Q: A tryptophan in one of the target's helices lies against a tryptophan of the starting nanobody. The target is a zinc finger CGNR domain-containing protein from Actinomycetes.

Target sequence: MSNESIRLGWWWYPMDVLLDLLNSRPLINGEEQDALADPAEGRRWAREHGGDGSLAELTLLREARDALRDVARGKSSPAALGPLLEGVHQTPEITADGLRWTVVTPPHARLAVETVLAWAATEHNMPGRLRPCANDACQLFLLDRSRANRARWCSMAVCGNREKARRHYERTR

Starting nanobody, numbered sequentially along its chain: QVQLQESGGGLVQAGGSLRLSCAASGNLSSLGIMGWYRQAPGKEREFVAAIFTWGLKIYADSVKGRFTISRDNAKNTVYLQMNSLKPEDTAVYYCASISYEYWGQGTQVTVSS

This is the structural model for those sequences.
């Protein structure tokens, strides 16, 4: 396996945490919401996604989220994610079931690190399919699973209303 | 592949109530933002309600105060409680994972005057 092929696999857990993290800061009716802003709510969010629920973990999750959102929108180079991986390595282990890789992270960093690695694996295995909604008033991200790889708008009310208006305009032209 | 199955639709008189259920075949906590949509004959599908994994709820203006979305991750089920139903609420109702674009098959709700 080459370094460019390092993967977390298609375990549901890493993909769901990544996408939920990206979508934890939506813009709803012009108002920014943030699931991680209140410490008690943010620490619960982390525990529900398999984290330890510490304040240190929550701080790292906020940083990873905002960096990943900027990268996924093309506002920052993927290199901006590098500091989030400081002190991280993978350790190979031969078990009765064969080779296993274990990610070793600094204290409280595991969940944030796993979202960065999940992003990298997604970009490698499903290039271009994790993208921001095309509606610039929408702060959501989608995973395009369509055969044609052409989903551009999420189904939220804001995006749905914009999509209806765009379709109506195109039909009348 | 996740499957979403709606139930609870039917015929009801105006002013009545129904509760729709959406059972997910996979782990609901992993499906991100969940929502309900509806499509009346001759109309485009429209947004009804959504619920984020952390509890934020969003409603279309036409149903605010009458409908309540909820999720129960332990039961892998999303609900839509529909009160004070009007003939205009008549439609096929669809459950969806908005984050992953999974869609259910729909359940018919018919509100008679």

How do they meet?

A: The structures, and the effect of every edit, are inferred from computation and have not been measured. Those tryptophans are binder Trp54, in CDR2, and target Trp45. The binder's Ser30 in CDR1 and Thr53 in CDR2 hydrogen bond to target Asp16 and Asp20, respectively. In CDR3, Tyr100 rests against target Met15, Leu19 and Leu143.

Q: What is the expected binding outcome of Trp54Phe with Tyr100His, taking the starting nanobody as the template?

A: Likely impaired, and severely. In the template, Trp54 lies against target Pro26, Ala35 and Trp45, while Tyr100 supplements its packing with a hydrogen bond to the backbone of target Asp16. The candidate cannot be placed reliably, so its contacts are unknown. Smaller rings may fill these sites poorly, but neither edit can be blamed alone.

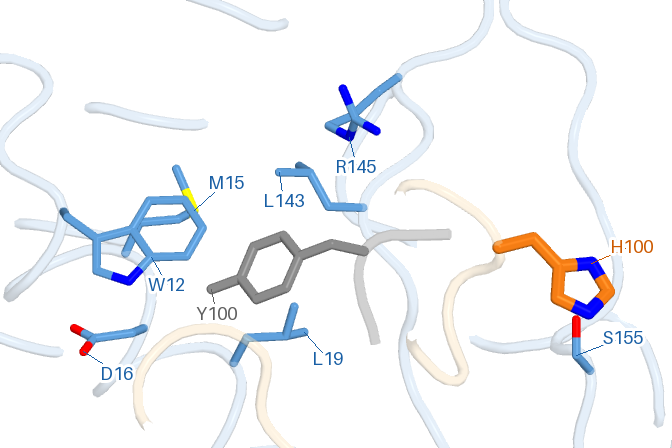
Tyr100His overlaid on the template's pose near target Met15, Leu19 and Leu143, with the old side chain gray, the new one orange and target residues blue. Here and below, any dashes link polar atoms that lie close in one sampled model; the text counts only contacts that most of the models share.

Q: What do Ile58Thr and Glu101Gly do to the interaction?

A: They are predicted to tighten it, and this candidate becomes the template. In CDR2, position 58 moves from target Ile28 to Val158. In CDR3, Glu101 only grazes target Leu142, Arg145, Ala151 and Trp153, and glycine just brushes Trp153. Binder Phe52 also leaves target Met156. Shedding a charge that does little at the interface may help, though the edits' contributions cannot be separated.

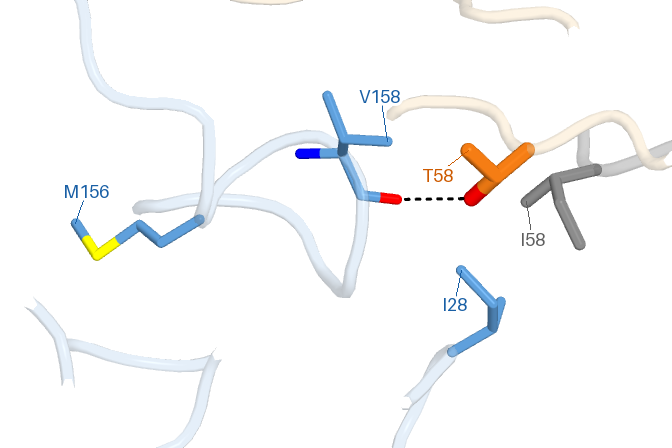
Ile58Thr with target Ile28, Met156 and Val158.

Q: Is binding preserved in the Ile98Tyr candidate?

A: No, predicted binding is greatly reduced. Ile98, in CDR3, skims target Leu142 and Trp153, whereas tyrosine presses against Leu140 and Trp153. The binder shifts, and its Ser30 loses the hydrogen bond to target Asp16. The ring may fit only by displacing the rest of the interface.

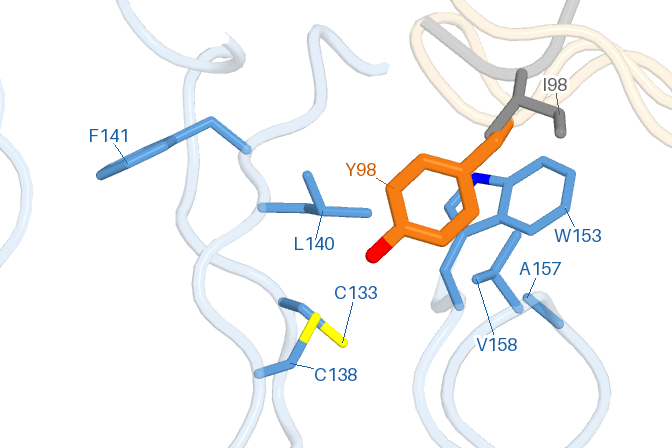
Ile98Tyr among target Leu140, Phe141, Trp153 and Val158.

Q: What happens to binding with Ile33Leu and Tyr100Trp?

A: It is expected to get much weaker. In CDR1, leucine keeps Ile33's contact with target Leu140 but drops Asn23. Trp100 reaches target Glu4 and Met15 as well as Leu19 and Leu143. New hydrogen bonds form elsewhere, but binder Ser30 and Thr53 lose theirs to target Asp16 and Asp20, which may outweigh the gains.

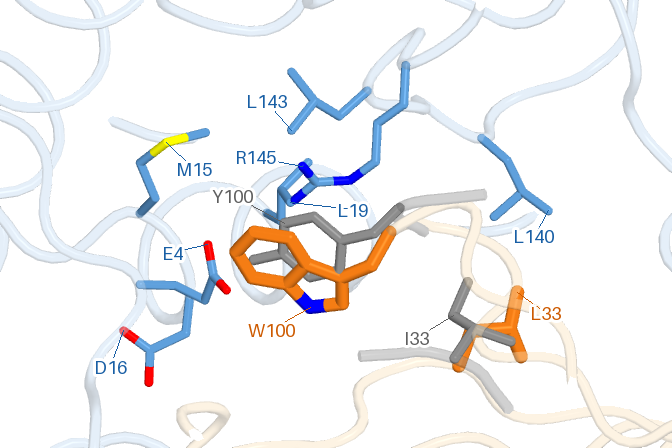
Tyr100Trp and Ile33Leu with target Glu4, Met15, Leu19, Leu140 and Leu143.

Q: Does Ser99Thr weaken binding?

A: No, it strengthens predicted binding and joins the template. Either residue at this CDR3 position touches target Leu19 and makes a backbone-to-backbone hydrogen bond with Leu143, in a target strand. Binder Tyr100 stops leaning on target Arg145, so the contacts show no obvious gain. Threonine's branched side chain favors an extended backbone and may steady the strand pairing.

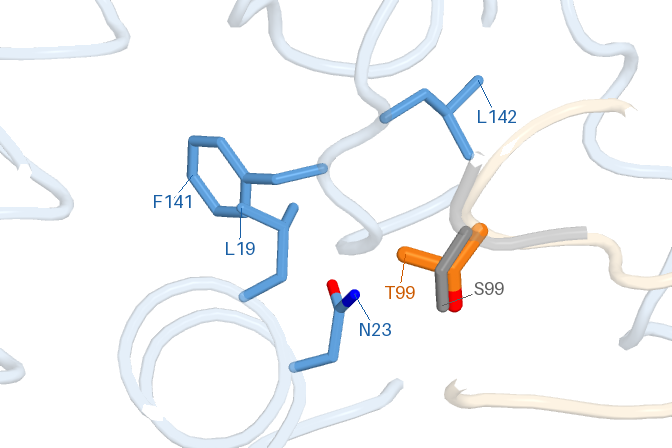
Ser99Thr beside target Leu19, Asn23, Phe141 and Leu142.

Q: Does Tyr100Trp alone compromise binding relative to the template?

A: Yes, heavily, according to the prediction. Tryptophan retains tyrosine's contacts with target Leu19 and Leu143 and adds Met15 and Asp16, but binder Thr58 no longer rests on target Val158. The larger ring may sit awkwardly despite touching more of the target.

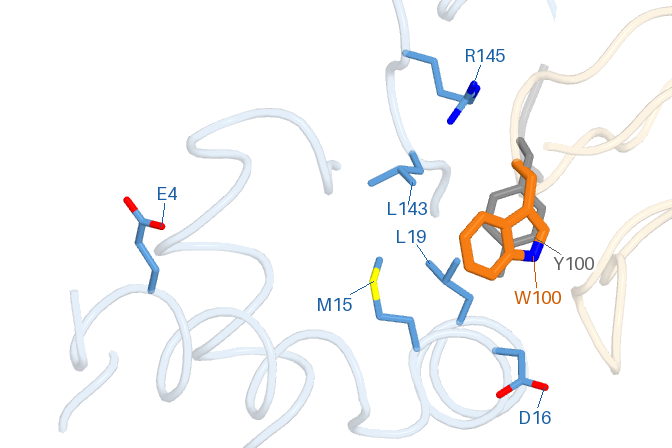
Tyr100Trp with target Met15, Asp16, Leu19 and Leu143.

Q: What outcome is expected for Leu56Ile?

A: Binding is likely impaired relative to the template. This CDR2 residue keeps target Gln33 and gains Ile28, but nearby binder Thr58 loses both its packing and its hydrogen bond at target Val158. Branching closer to the backbone may disturb how this stretch lies across the target's loops.

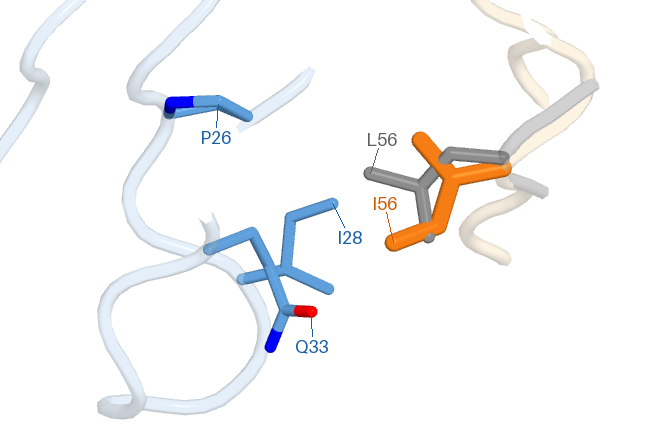
Leu56Ile near target Pro26, Ile28 and Gln33.

Q: Say what Ala50Phe and Ile98Tyr do to the interaction.

A: They loosen the modelled interaction. Both original residues touch target Val158. Phe50, in CDR2, still does, while Tyr98 turns to target Leu140, Leu142, Trp153 and Ser155. Binder Thr58 loses its hold on Val158, perhaps through crowding. Since Ile98Tyr is unfavorable alone on an earlier template, Phe50 need not be responsible.

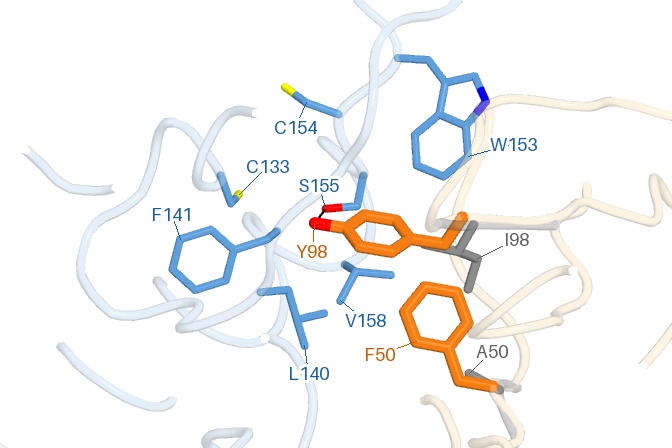
Ile98Tyr and Ala50Phe with target Leu140, Trp153, Ser155 and Val158.

Q: Is binding preserved with Gly101Ala?

A: Yes, it is predicted to be essentially preserved. Glycine has no lasting contact, while alanine's methyl group meets target Trp153, and binder Tyr100 regains target Arg145. These additions bring no clear benefit, so the template keeps glycine.

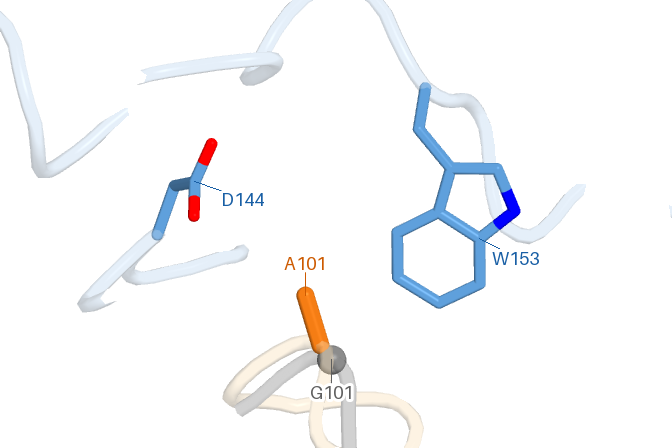
Gly101Ala beside target Asp144 and Trp153.

Q: What happens if we go with Gly32Arg and Thr53His?

A: Computed binding gets far weaker. Gly32, in CDR1, hardly reaches target Asp20, whereas arginine forms a salt bridge with it and lies against Asp16. However, His53 loses threonine's hydrogen bond to Asp20. The binder shifts, parting its Ser30 from target Asp16 and its Ile33 from target Leu140. Matching the charge apparently cannot repay the disruption.

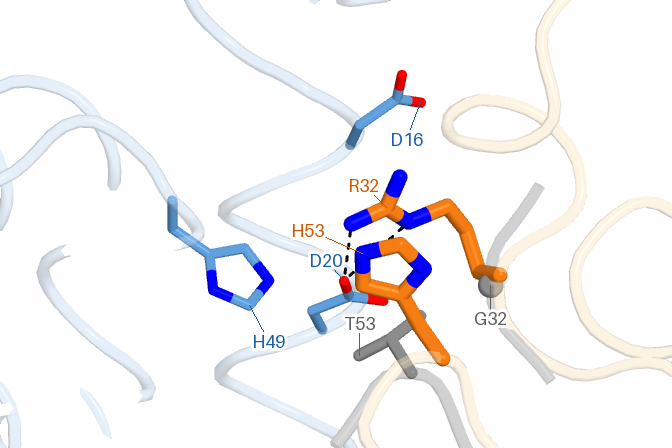
Gly32Arg and Thr53His with target Asp16, Asp20 and His49.

Q: Does Phe52Trp weaken binding?

A: No, it is predicted to strengthen it, and the edit is carried into the template. This CDR2 tryptophan keeps phenylalanine's packing against target Pro26, Ile28 and Leu140 and adds a hydrogen bond to the backbone of Asn23. Its ring NH, which phenylalanine lacks, plausibly explains the gain, even though binder Thr58 gives up packing against target Val158.

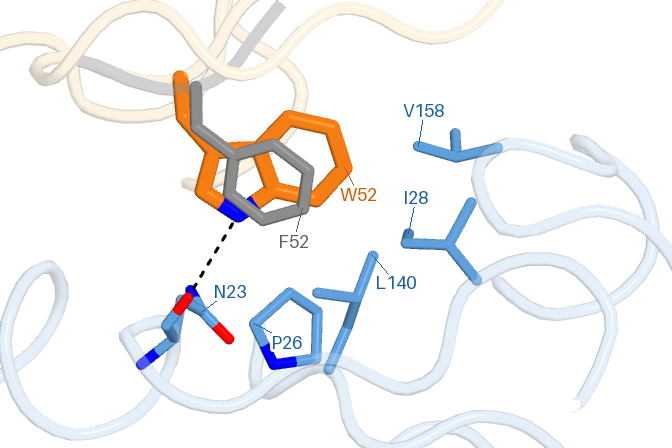
Phe52Trp among target Asn23, Pro26, Ile28 and Leu140.

Q: Do Trp52Tyr and Ile98Phe compromise binding?

A: Yes, the predicted loss is large. The binder shifts, and neither new ring holds a consistent contact, so Trp52's packing and hydrogen bond vanish along with Ile98's contact with target Val158. Either edit could be responsible, though the result fits the other setbacks with a ring at position 98.

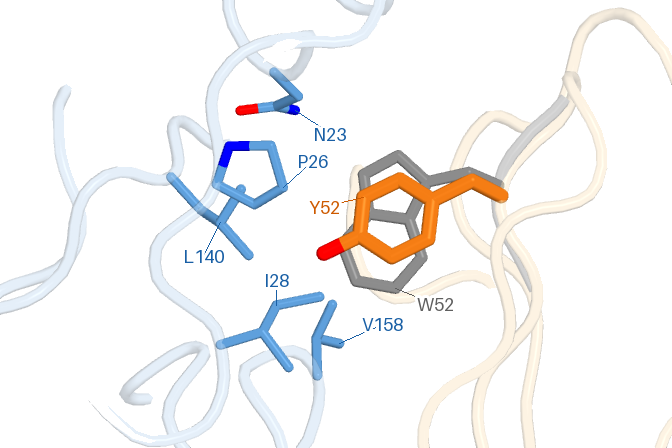
Trp52Tyr with target Asn23, Pro26, Ile28 and Leu140.

Q: Give the expected outcome of Tyr100Leu.

A: Binding is likely much poorer than the template's. Tyr100 sits against target Leu19 and Leu143, but leucine finds no stable partner, and the binder adopts a different pose. Hydrophobic character alone seems insufficient here.

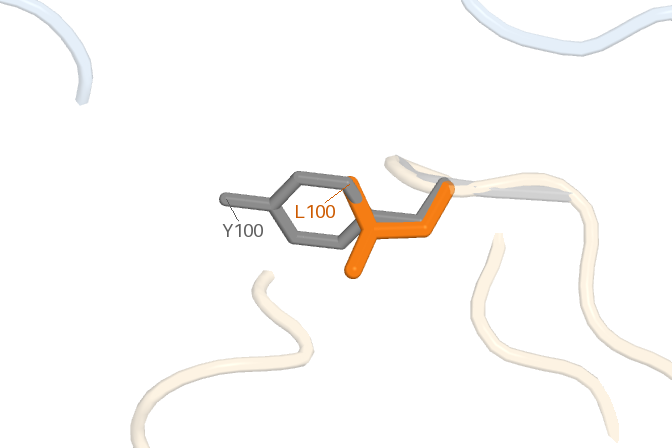
Tyr100Leu with the old binder overlaid on the new pose, where no target residue is near enough to draw.

Q: What does Tyr100Met do to the interaction?

A: It is expected to loosen it greatly. Methionine keeps target Leu19 and hydrogen bonds through its backbone to Arg145, but loses Leu143. With leucine and tryptophan also faring badly, the site appears to favor tyrosine's particular size and shape.

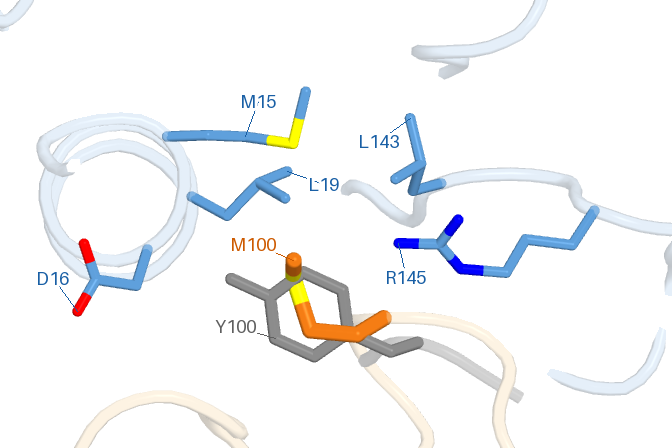
Tyr100Met with target Leu19, Leu143 and Arg145.

Q: Is binding preserved in the Thr99Asp candidate?

A: No, it falls sharply in the prediction. Thr99 touches target Leu19 and pairs with the backbone of Leu143, while the aspartate candidate has no trustworthy pose to compare. A negative charge is plausibly unwelcome beside that leucine and the target's acidic Asp20.

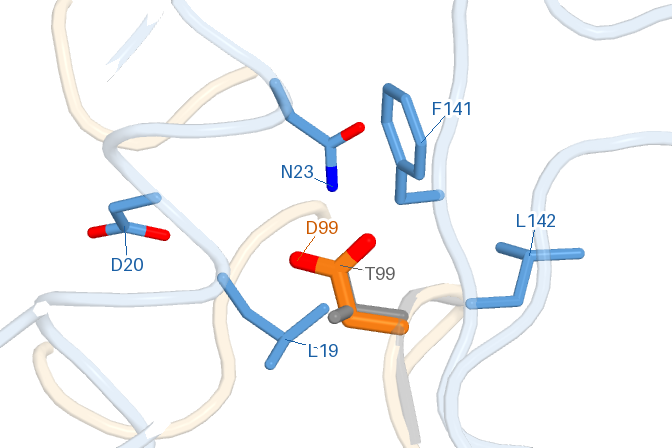
Thr99Asp overlaid on the template's pose near target Leu19, Asp20 and Phe141.

Q: What happens to binding with Thr58Leu and Ile98Lys?

A: Modelled binding becomes much weaker. Leu58 touches target Ile28 and Val158 but lacks threonine's hydroxyl for bonding to the Val158 backbone. Lys98 leaves Val158 for target Ser155. The pose shifts, costing binder Ser30 its bond to target Asp16 and binder Leu56 its contact with target Ile28. The missing hydroxyl, a charge in nonpolar surroundings, or both may be at fault.

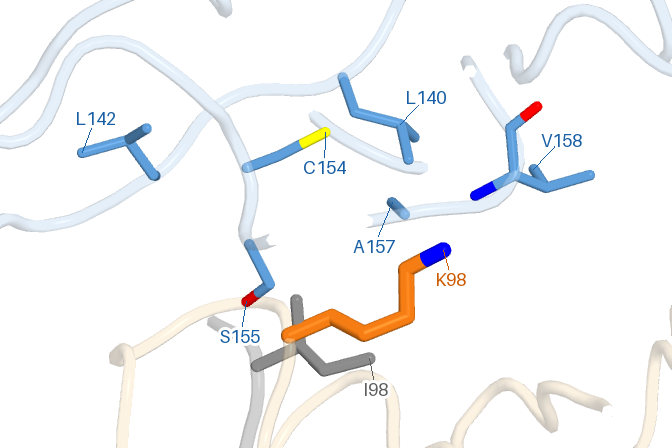
Ile98Lys among target Leu140, Leu142, Ser155 and Val158.

Q: Does Thr53Tyr weaken binding?

A: Yes, by a wide predicted margin. Threonine nestles against target Asp20 and hydrogen bonds to it, whereas tyrosine extends to Glu48 and His49. Binder Ser29 and Ser30 rearrange their hydrogen bonding to the target's aspartates, apparently without replacing what the short threonine provides.

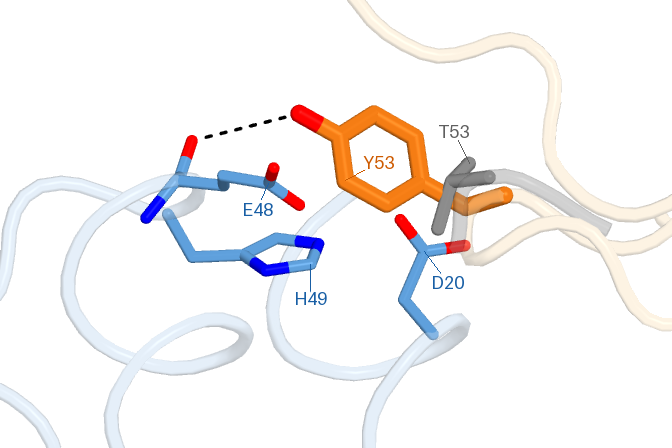
Thr53Tyr with target Asp20, Glu48 and His49.

Q: Which candidate is best overall?

A: The one carrying Phe52Trp, Ile58Thr, Ser99Thr and Glu101Gly. It is predicted to bind far better than the starting nanobody, with a confidently modelled interface.

Final sequence: QVQLQESGGGLVQAGGSLRLSCAASGNLSSLGIMGWYRQAPGKEREFVAAIWTWGLKTYADSVKGRFTISRDNAKNTVYLQMNSLKPEDTAVYYCASITYGYWGQGTQVTVSS

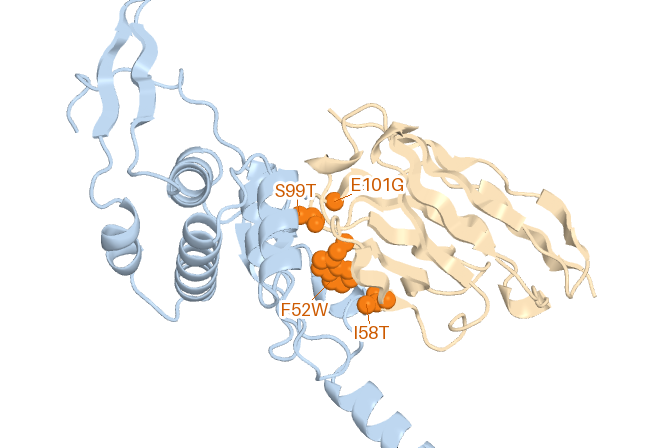
The whole final complex, with the target pale blue, the binder pale orange and the side chains that differ from the start as orange spheres.

Q: What does this target want from a binder?

A: The predictions favor small hydroxyl-bearing residues facing the target's helical aspartates: Ser30 at Asp16 and Thr53 at Asp20. Against the target's loops, they favor packing combined with backbone hydrogen bonds. Binder Trp52 covers target Pro26, Ile28 and Leu140 while bonding to Asn23, and binder Thr58 touches Ile28 while bonding to Val158. Alongside them, Trp54 meets target Trp45, and Leu56 is preferred to isoleucine.

In CDR3, they favor a compact, nonpolar Ile98 by target Val158, Thr99 paired with the target strand, and tyrosine specifically at position 100, against target Leu19 and Leu143. Position 101 accepts glycine or alanine.

They argue against rings at binder positions 53 and 98, aspartate at 99, and replacing Tyr100. Extra local contact is generally a poor trade when it shifts the binder or breaks established hydrogen bonds.